How does a small protein hold on to a surface that mixes oily side chains with the polar backbone of a strand? Burying the side chains is favorable, but every backbone group taken out of water needs a new hydrogen-bond partner. That is the problem posed by our target, a barstar (barnase inhibitor) domain-containing protein from Planctomycetota.

Target sequence: MLIRIDARRLTDAAGLHATLSEVLGFPAGYGKNLDALVDCLTHLDDPKAGMTKVHVLPGQVALLVIDHLTGKSAKEAAQVTALLDAVAFVNWRRLEKGQPPVLAVAYDHG

Starting minibinder, 70 residues: MSVSFEEVAELILEELKKNGSANKNVIVDKLEDGDELLIEVVSDYDVSIIAKLKDGSEIEFKLTGFKKIQ

Every structure and every change in binding here is computed, and none is measured.

At the start, the binder's third strand pairs with the target, its E58, E60 and K62 making backbone hydrogen bonds with target H109, Y107 and V105. The binder's first helix lays F5, A9 and L13 against the target, while its E6 forms a salt bridge with target R4.

## Positions 44, 62 and 68

How does D44->E + K62->V + K68->L alter the interaction? It is predicted to be enhanced, and all three mutations carry forward.

Binder loop positions 44 and 68 make no lasting contact before or after. On the third strand, valine keeps lysine's backbone bond to target V105 and its contact with Y107, though it packs less widely. Valine's preference for strands may help, but we cannot separate the three contributions.

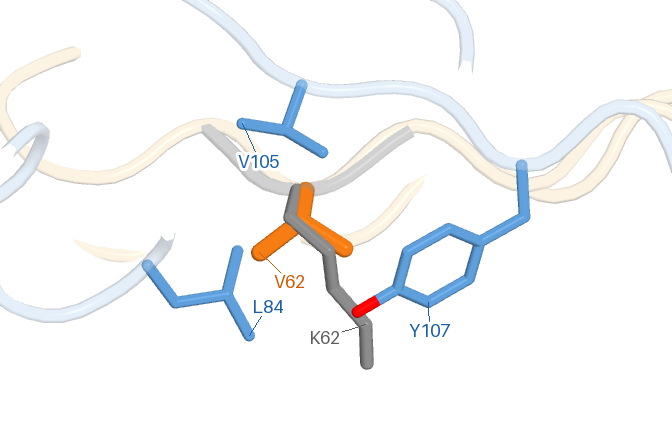
K62->V is shown with target L84, V105 and Y107, the old side chain in gray, the new in orange and the target residues in blue. Each close-up shows one of several predicted models, with close polar atoms joined by dashes; the discussion ignores those that don't recur across predictions.

## Lysine at 66

Say we build F66->K into the binder: gain, loss, or no real change? A large predicted loss.

From the loop after the third strand, F66 rests against target V61, P101, L103 and A104. With lysine there, the binder cannot be placed reliably. A charge is probably a poor substitute for a ring among such nonpolar neighbors.

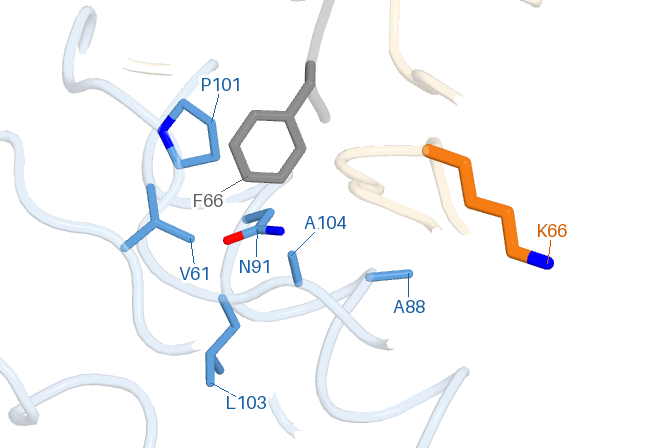
F66->K is shown with the variant laid onto the earlier design's pose, near target V61, P101, L103 and A104.

## Positions 5, 16 and 45

A quick check on F5->L + L16->V + Y45->L: gain, loss, or wash? A computed loss.

All three side chains shrink. In the first helix, F5 covers target L2, V65 and D108, whereas leucine only grazes D108, and position 16 loses its light touch on target V61. Loop residue 45 loosens from target L95. Binder E6 also loses its salt bridge, and new contacts elsewhere apparently do not compensate.

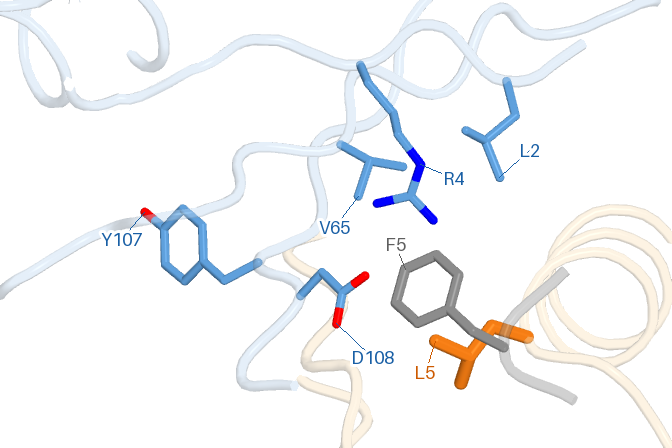
F5->L is shown with target L2, R4, V65, Y107 and D108.

## Positions 13, 62 and 63

Which binds more strongly, L13->M + V62->I + L63->Q or the best design so far? The best design so far, by a wide predicted margin.

The variant has no dependable pose, so we can read only the old contacts. Binder L13 sits against target V61 and L63, V62 pairs with target V105, and the binder's own L63 brushes target A104. Making that last leucine polar might disturb the binder's packing, though any of the three could be responsible.

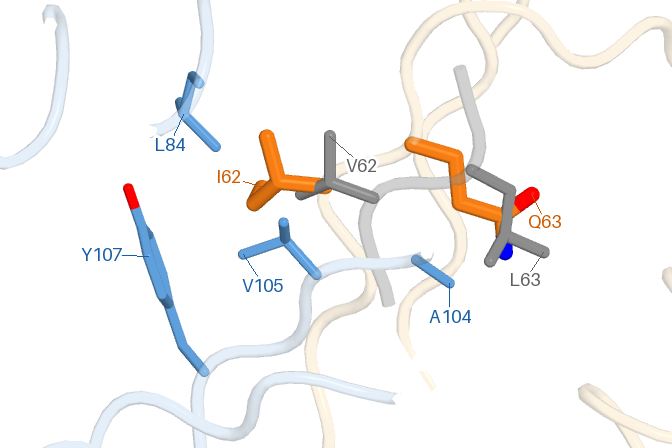
V62->I + L63->Q is shown with target L84, A104, V105 and Y107.

## Phenylalanine at 59

Does I59->F raise, lower, or preserve binding? It raises predicted binding greatly, and we keep it.

Direct contacts hardly explain this: the third-strand isoleucine skims target A106 and Y107, and the ring merely skims Y107 and D108. Elsewhere, binder F5 gains target A106 and L16 settles on target V61, while Y45 and F66 give up some packing. Perhaps the larger side chain adjusts how helix and strand sit together.

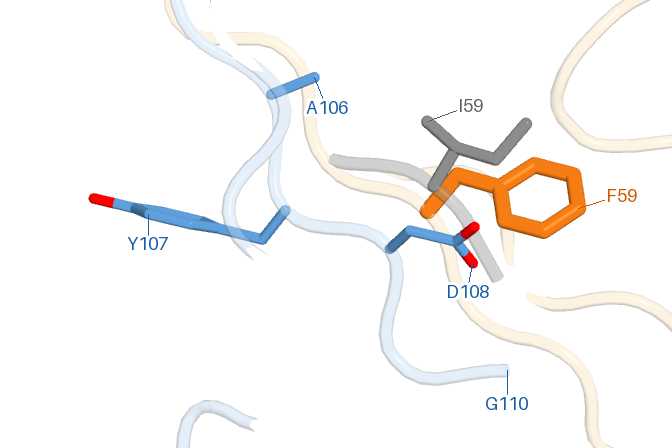
I59->F is shown with target A106, Y107, D108 and G110.

## Positions 24 and 29

What does K24->E + D29->E do to the interaction? It is sharply diminished in the model.

Both positions lie in the binder's second helix and make no stable target contact in either form, so contacts offer no explanation. Reversing the charge at 24 could upset the electrostatics of an already acidic binder, but that is conjecture.

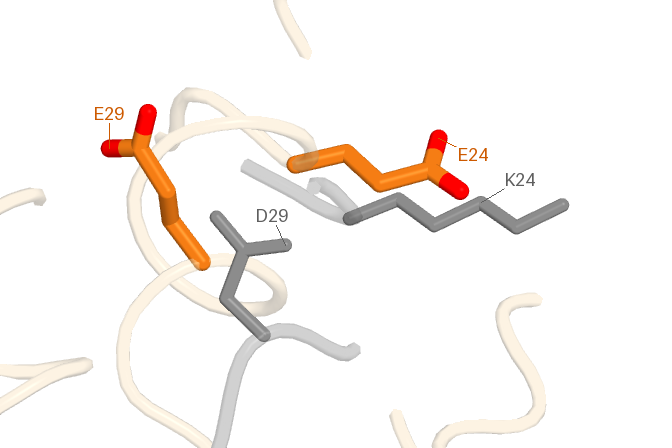
K24->E + D29->E is shown, with no target residue close enough to draw.

## Positions 5 and 61

Suppose we introduce F5->A + F61->L: does binding gain, lose, or stay put? It is predicted to lose heavily.

Binder F5 lies on target V65, A106 and D108, and the third strand's F61 on target L63 and A106. Their smaller replacements manage only glancing contacts, and binder A9 and L16 lose their packing too. Although F59 picks up contacts, removing both rings probably leaves the hydrophobic center underfilled.

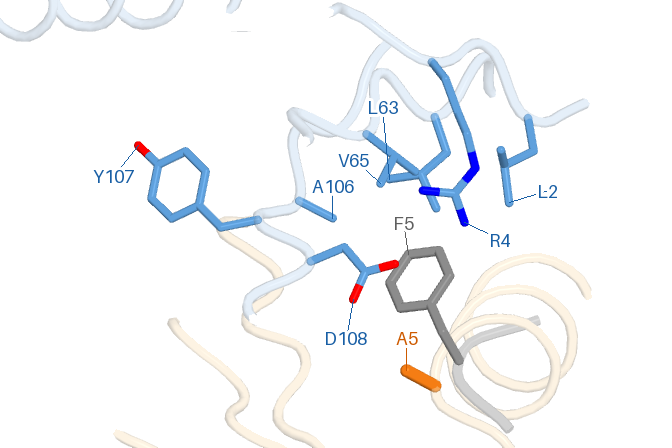
F5->A is shown with target residues including L2, V65, A106 and D108.

## Positions 13, 61 and 62

Is L13->H + F61->L + V62->A a gain, a loss, or a wash? A large computed loss, with no trustworthy placement of the binder.

Binder L13 and F61 both press on target L63, so that one leucine would face a more polar partner and a smaller one. Alanine at 62 could still bond through its backbone, but favors strands less than valine. Each is a plausible cost.

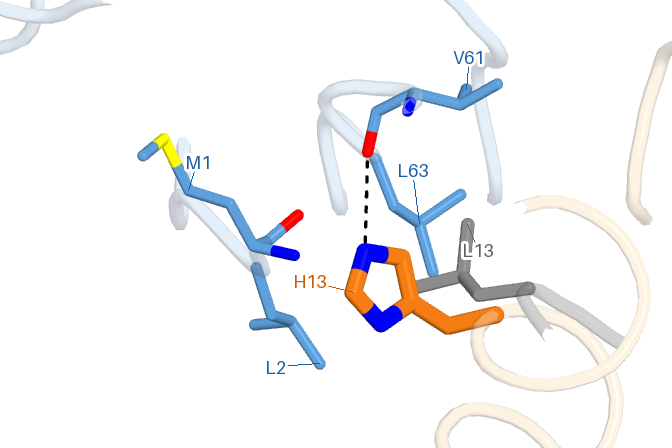
L13->H is shown with target M1, L2, V61 and L63.

## Positions 6, 60 and 66

How does E6->S + E60->L + F66->R rank against the best design so far? The variant is predicted to be far weaker, and its position on the target is uncertain.

Serine cannot replace the salt bridge from binder E6 to target R4, and leucine changes the side chain lying on target Y107. Arginine puts a charge where F66 meets target V61 and P101, which recalls the lysine result, although here it is not tested alone.

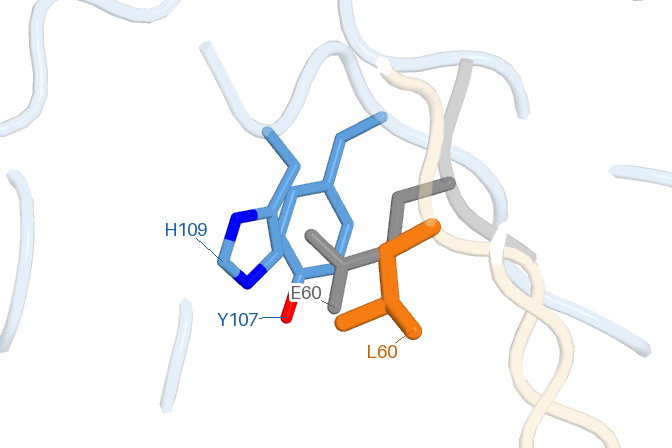
E60->L is shown with target Y107 and H109.

## Positions 16, 58 and 60

Will L16->F + E58->A + E60->Q raise, lower, or preserve binding? It roughly preserves predicted binding, and is not carried forward.

Binder A58 and Q60 keep the backbone bonds to target H109 and Y107. Position 58 stops packing on H109 as Q60 takes that up, and F16 loses the leucine's contact with target V61. Pairing through the backbone may explain the tolerance, though gains and losses could also cancel.

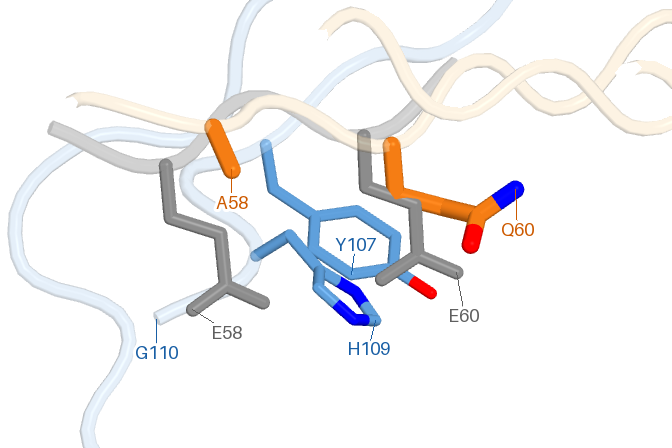
E58->A + E60->Q is shown with target Y107, H109 and G110.

## Positions 39 and 57

How does the interaction respond to I39->Y + S57->R? It is enhanced in the prediction, and both mutations join the best design so far.

On the third strand, serine scarcely reaches target G110, while the longer arginine rests against it. Binder V62 gains packing on target V105, and E58 loses a backbone bond to G110. Position 39, on the first strand, stays out of steady contact. Arginine's reach is the visible explanation, but tyrosine may help indirectly.

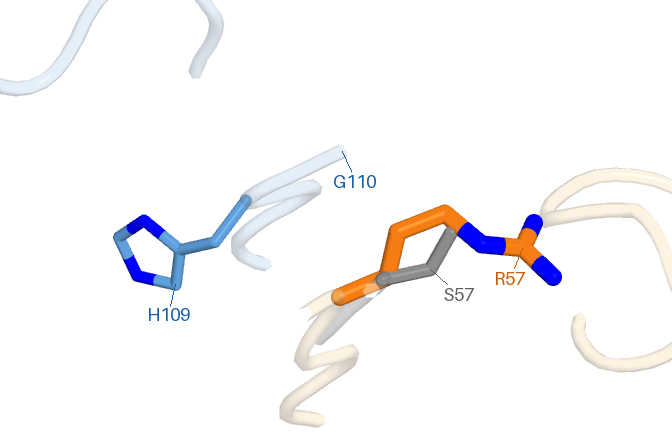
S57->R is shown with target H109 and G110.

## Tyrosine at 65

Say we put G65->Y into the binder: gain, loss, or little change? A predicted loss.

This loop glycine only brushes target L95 and P101. Tyrosine spreads over A88, N91, W92 and L95 on the target's helix, while binder V62 loses packing on target V105. More contact, then, need not be better. Glycine may allow a backbone shape that residues with side chains find strained.

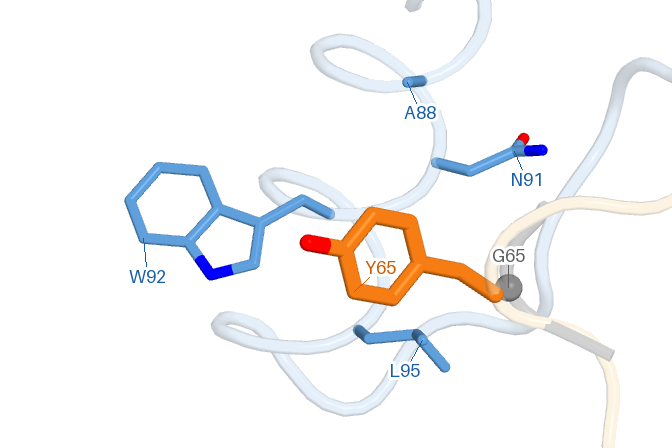
G65->Y is shown with target A88, N91, W92 and L95.

## Proline at 66

What about F66->P: gain, loss, or wash? A large modelled loss.

The binder's ring leaves target V61 and P101, and proline meets L95 instead. Nearby, binder T64 loses its backbone hydrogen bond to target N91. Proline is nonpolar, but its short, rigid ring probably redirects the loop and leaves the old patch uncovered.

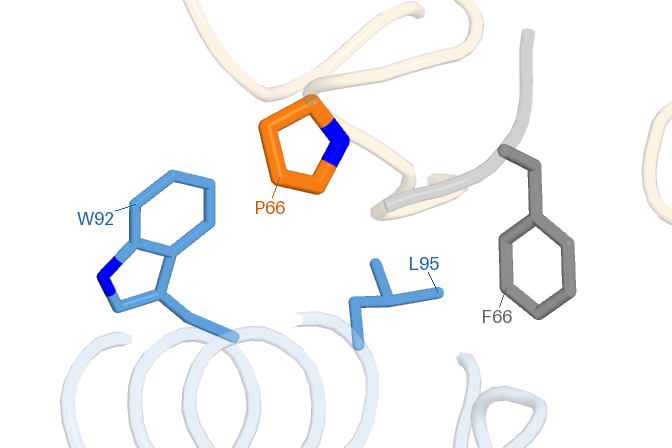
F66->P is shown with the old binder laid onto the new pose, near target W92 and L95.

## Positions 5, 17 and 59

Which holds the target more tightly, F5->Q + K17->E + F59->Y or the best design so far? The latter is predicted to, by a long way.

Glutamine only skims the area where F5 covers target L2, V65, A106 and D108. Binder E17, in the first helix, gains a hydrogen bond to the backbone of target V61, and Y59 leans on D108. These additions may be too little to repay the lost hydrophobic burial, or may carry costs of their own.

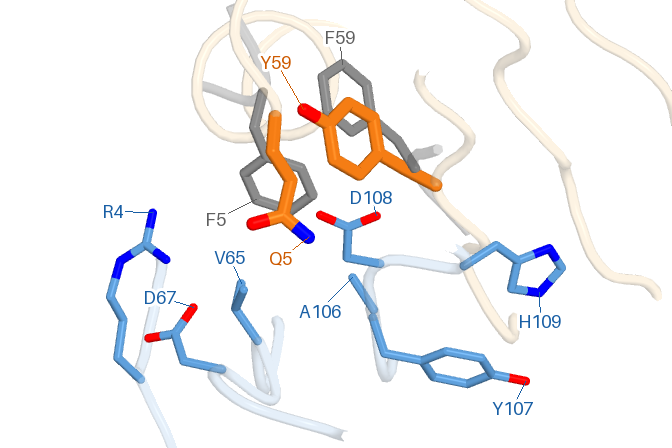
F5->Q + F59->Y is shown with target residues including R4, V65, A106 and D108.

## Positions 34, 62 and 65

Does G34->I + V62->Y + G65->A raise binding, lower it, or leave it alone? It lowers predicted binding steeply.

Binder position 62 keeps its backbone bond but trades packing on target L84 and V105 for Y107. A65 reaches target N91 and W92, while position 34 stays off the interface. The first helix loses contacts with target L2 and V61. Replacing two loop glycines may distort the binder, though tyrosine's bulk could also contribute.

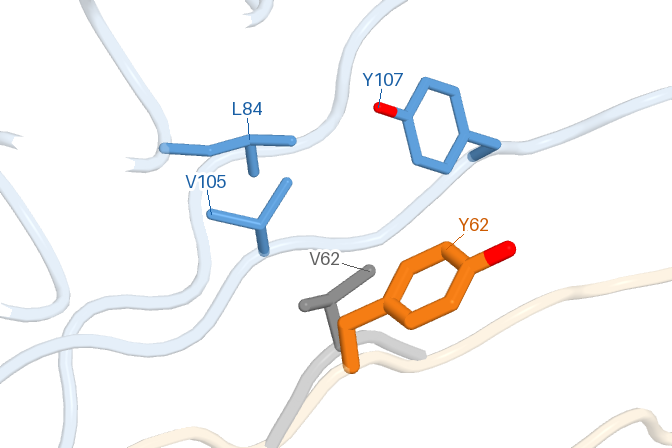
V62->Y is shown with target L84, V105 and Y107.

## Tyrosine at 61

How does F61->Y alter the interaction? It is greatly diminished in the model.

Both rings sit on target L63 and A106, so the contacts alone do not tell us why. The chemical difference is one hydroxyl group, which probably crowds this nonpolar spot or gives up water without finding a hydrogen-bond partner.

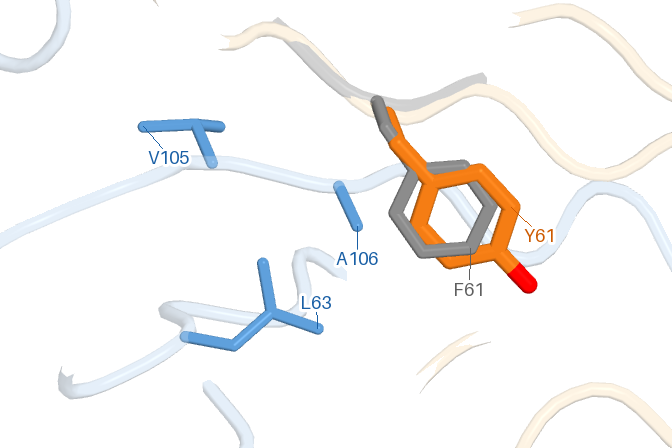
F61->Y is shown with target L63, V105 and A106.

## Positions 13 and 66

Suppose we make L13->D + F66->L: gain, loss, or no real change? A large predicted loss.

Binder L66 retains contact with target V61 and P101. Aspartate at 13, however, abandons target V61 and L63 for M1 and L2, bonding to the backbone of M1, and binder F61 also loses target L63. A charge beside the hydrophobic patch is the likelier culprit, though the smaller residue at 66 may share the blame.

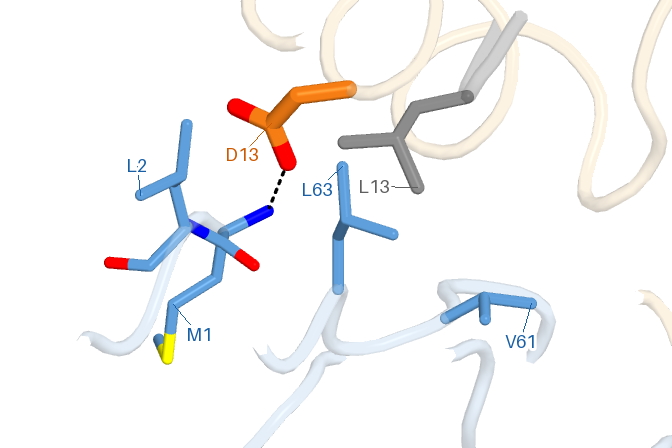
L13->D is shown with target M1, L2, V61 and L63.

## What this target wants

The best design overall carries I39->Y + D44->E + S57->R + I59->F + K62->V + K68->L, and is predicted to bind far better than the start, with a confidently modelled interface.

Final sequence: MSVSFEEVAELILEELKKNGSANKNVIVDKLEDGDELLYEVVSEYDVSIIAKLKDGREFEFVLTGFKLIQ

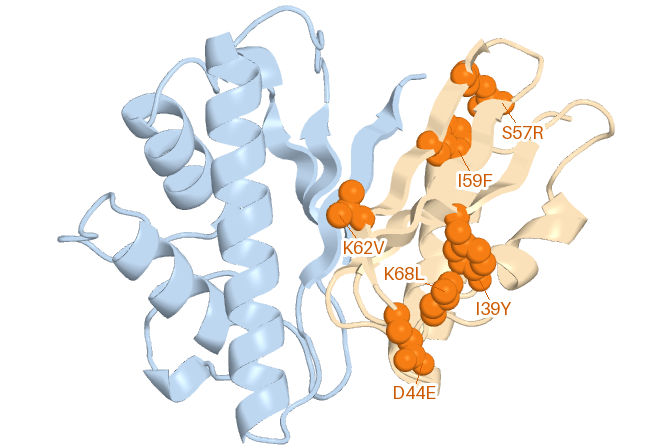
The final complex is shown with the target in pale blue, the binder in pale orange and the side chains that differ from the start as orange spheres.

So what do the predictions favor? They favor a binder strand that pairs through positions 58, 60 and 62 with target H109, Y107 and V105. Side chains at 58 and 60 seem to have some freedom, while valine at 62 and arginine at 57 each belong to a favorable combination. Phenylalanine at 59 is the one improvement shown on its own.

Beside that strand, they favor well-fitted nonpolar side chains: binder F5, L13, F61 and F66 covering target L2, V61, L63, V65, P101 and A106. Binder E6 and T64 add polar links to target R4 and N91.

They disfavor shrinking those nonpolar anchors or making them polar, even by a hydroxyl at 61. They also argue for keeping glycine at 65 and avoiding proline at 66, and for caution with acidic changes in the second helix, although it makes no lasting contact at the positions tried.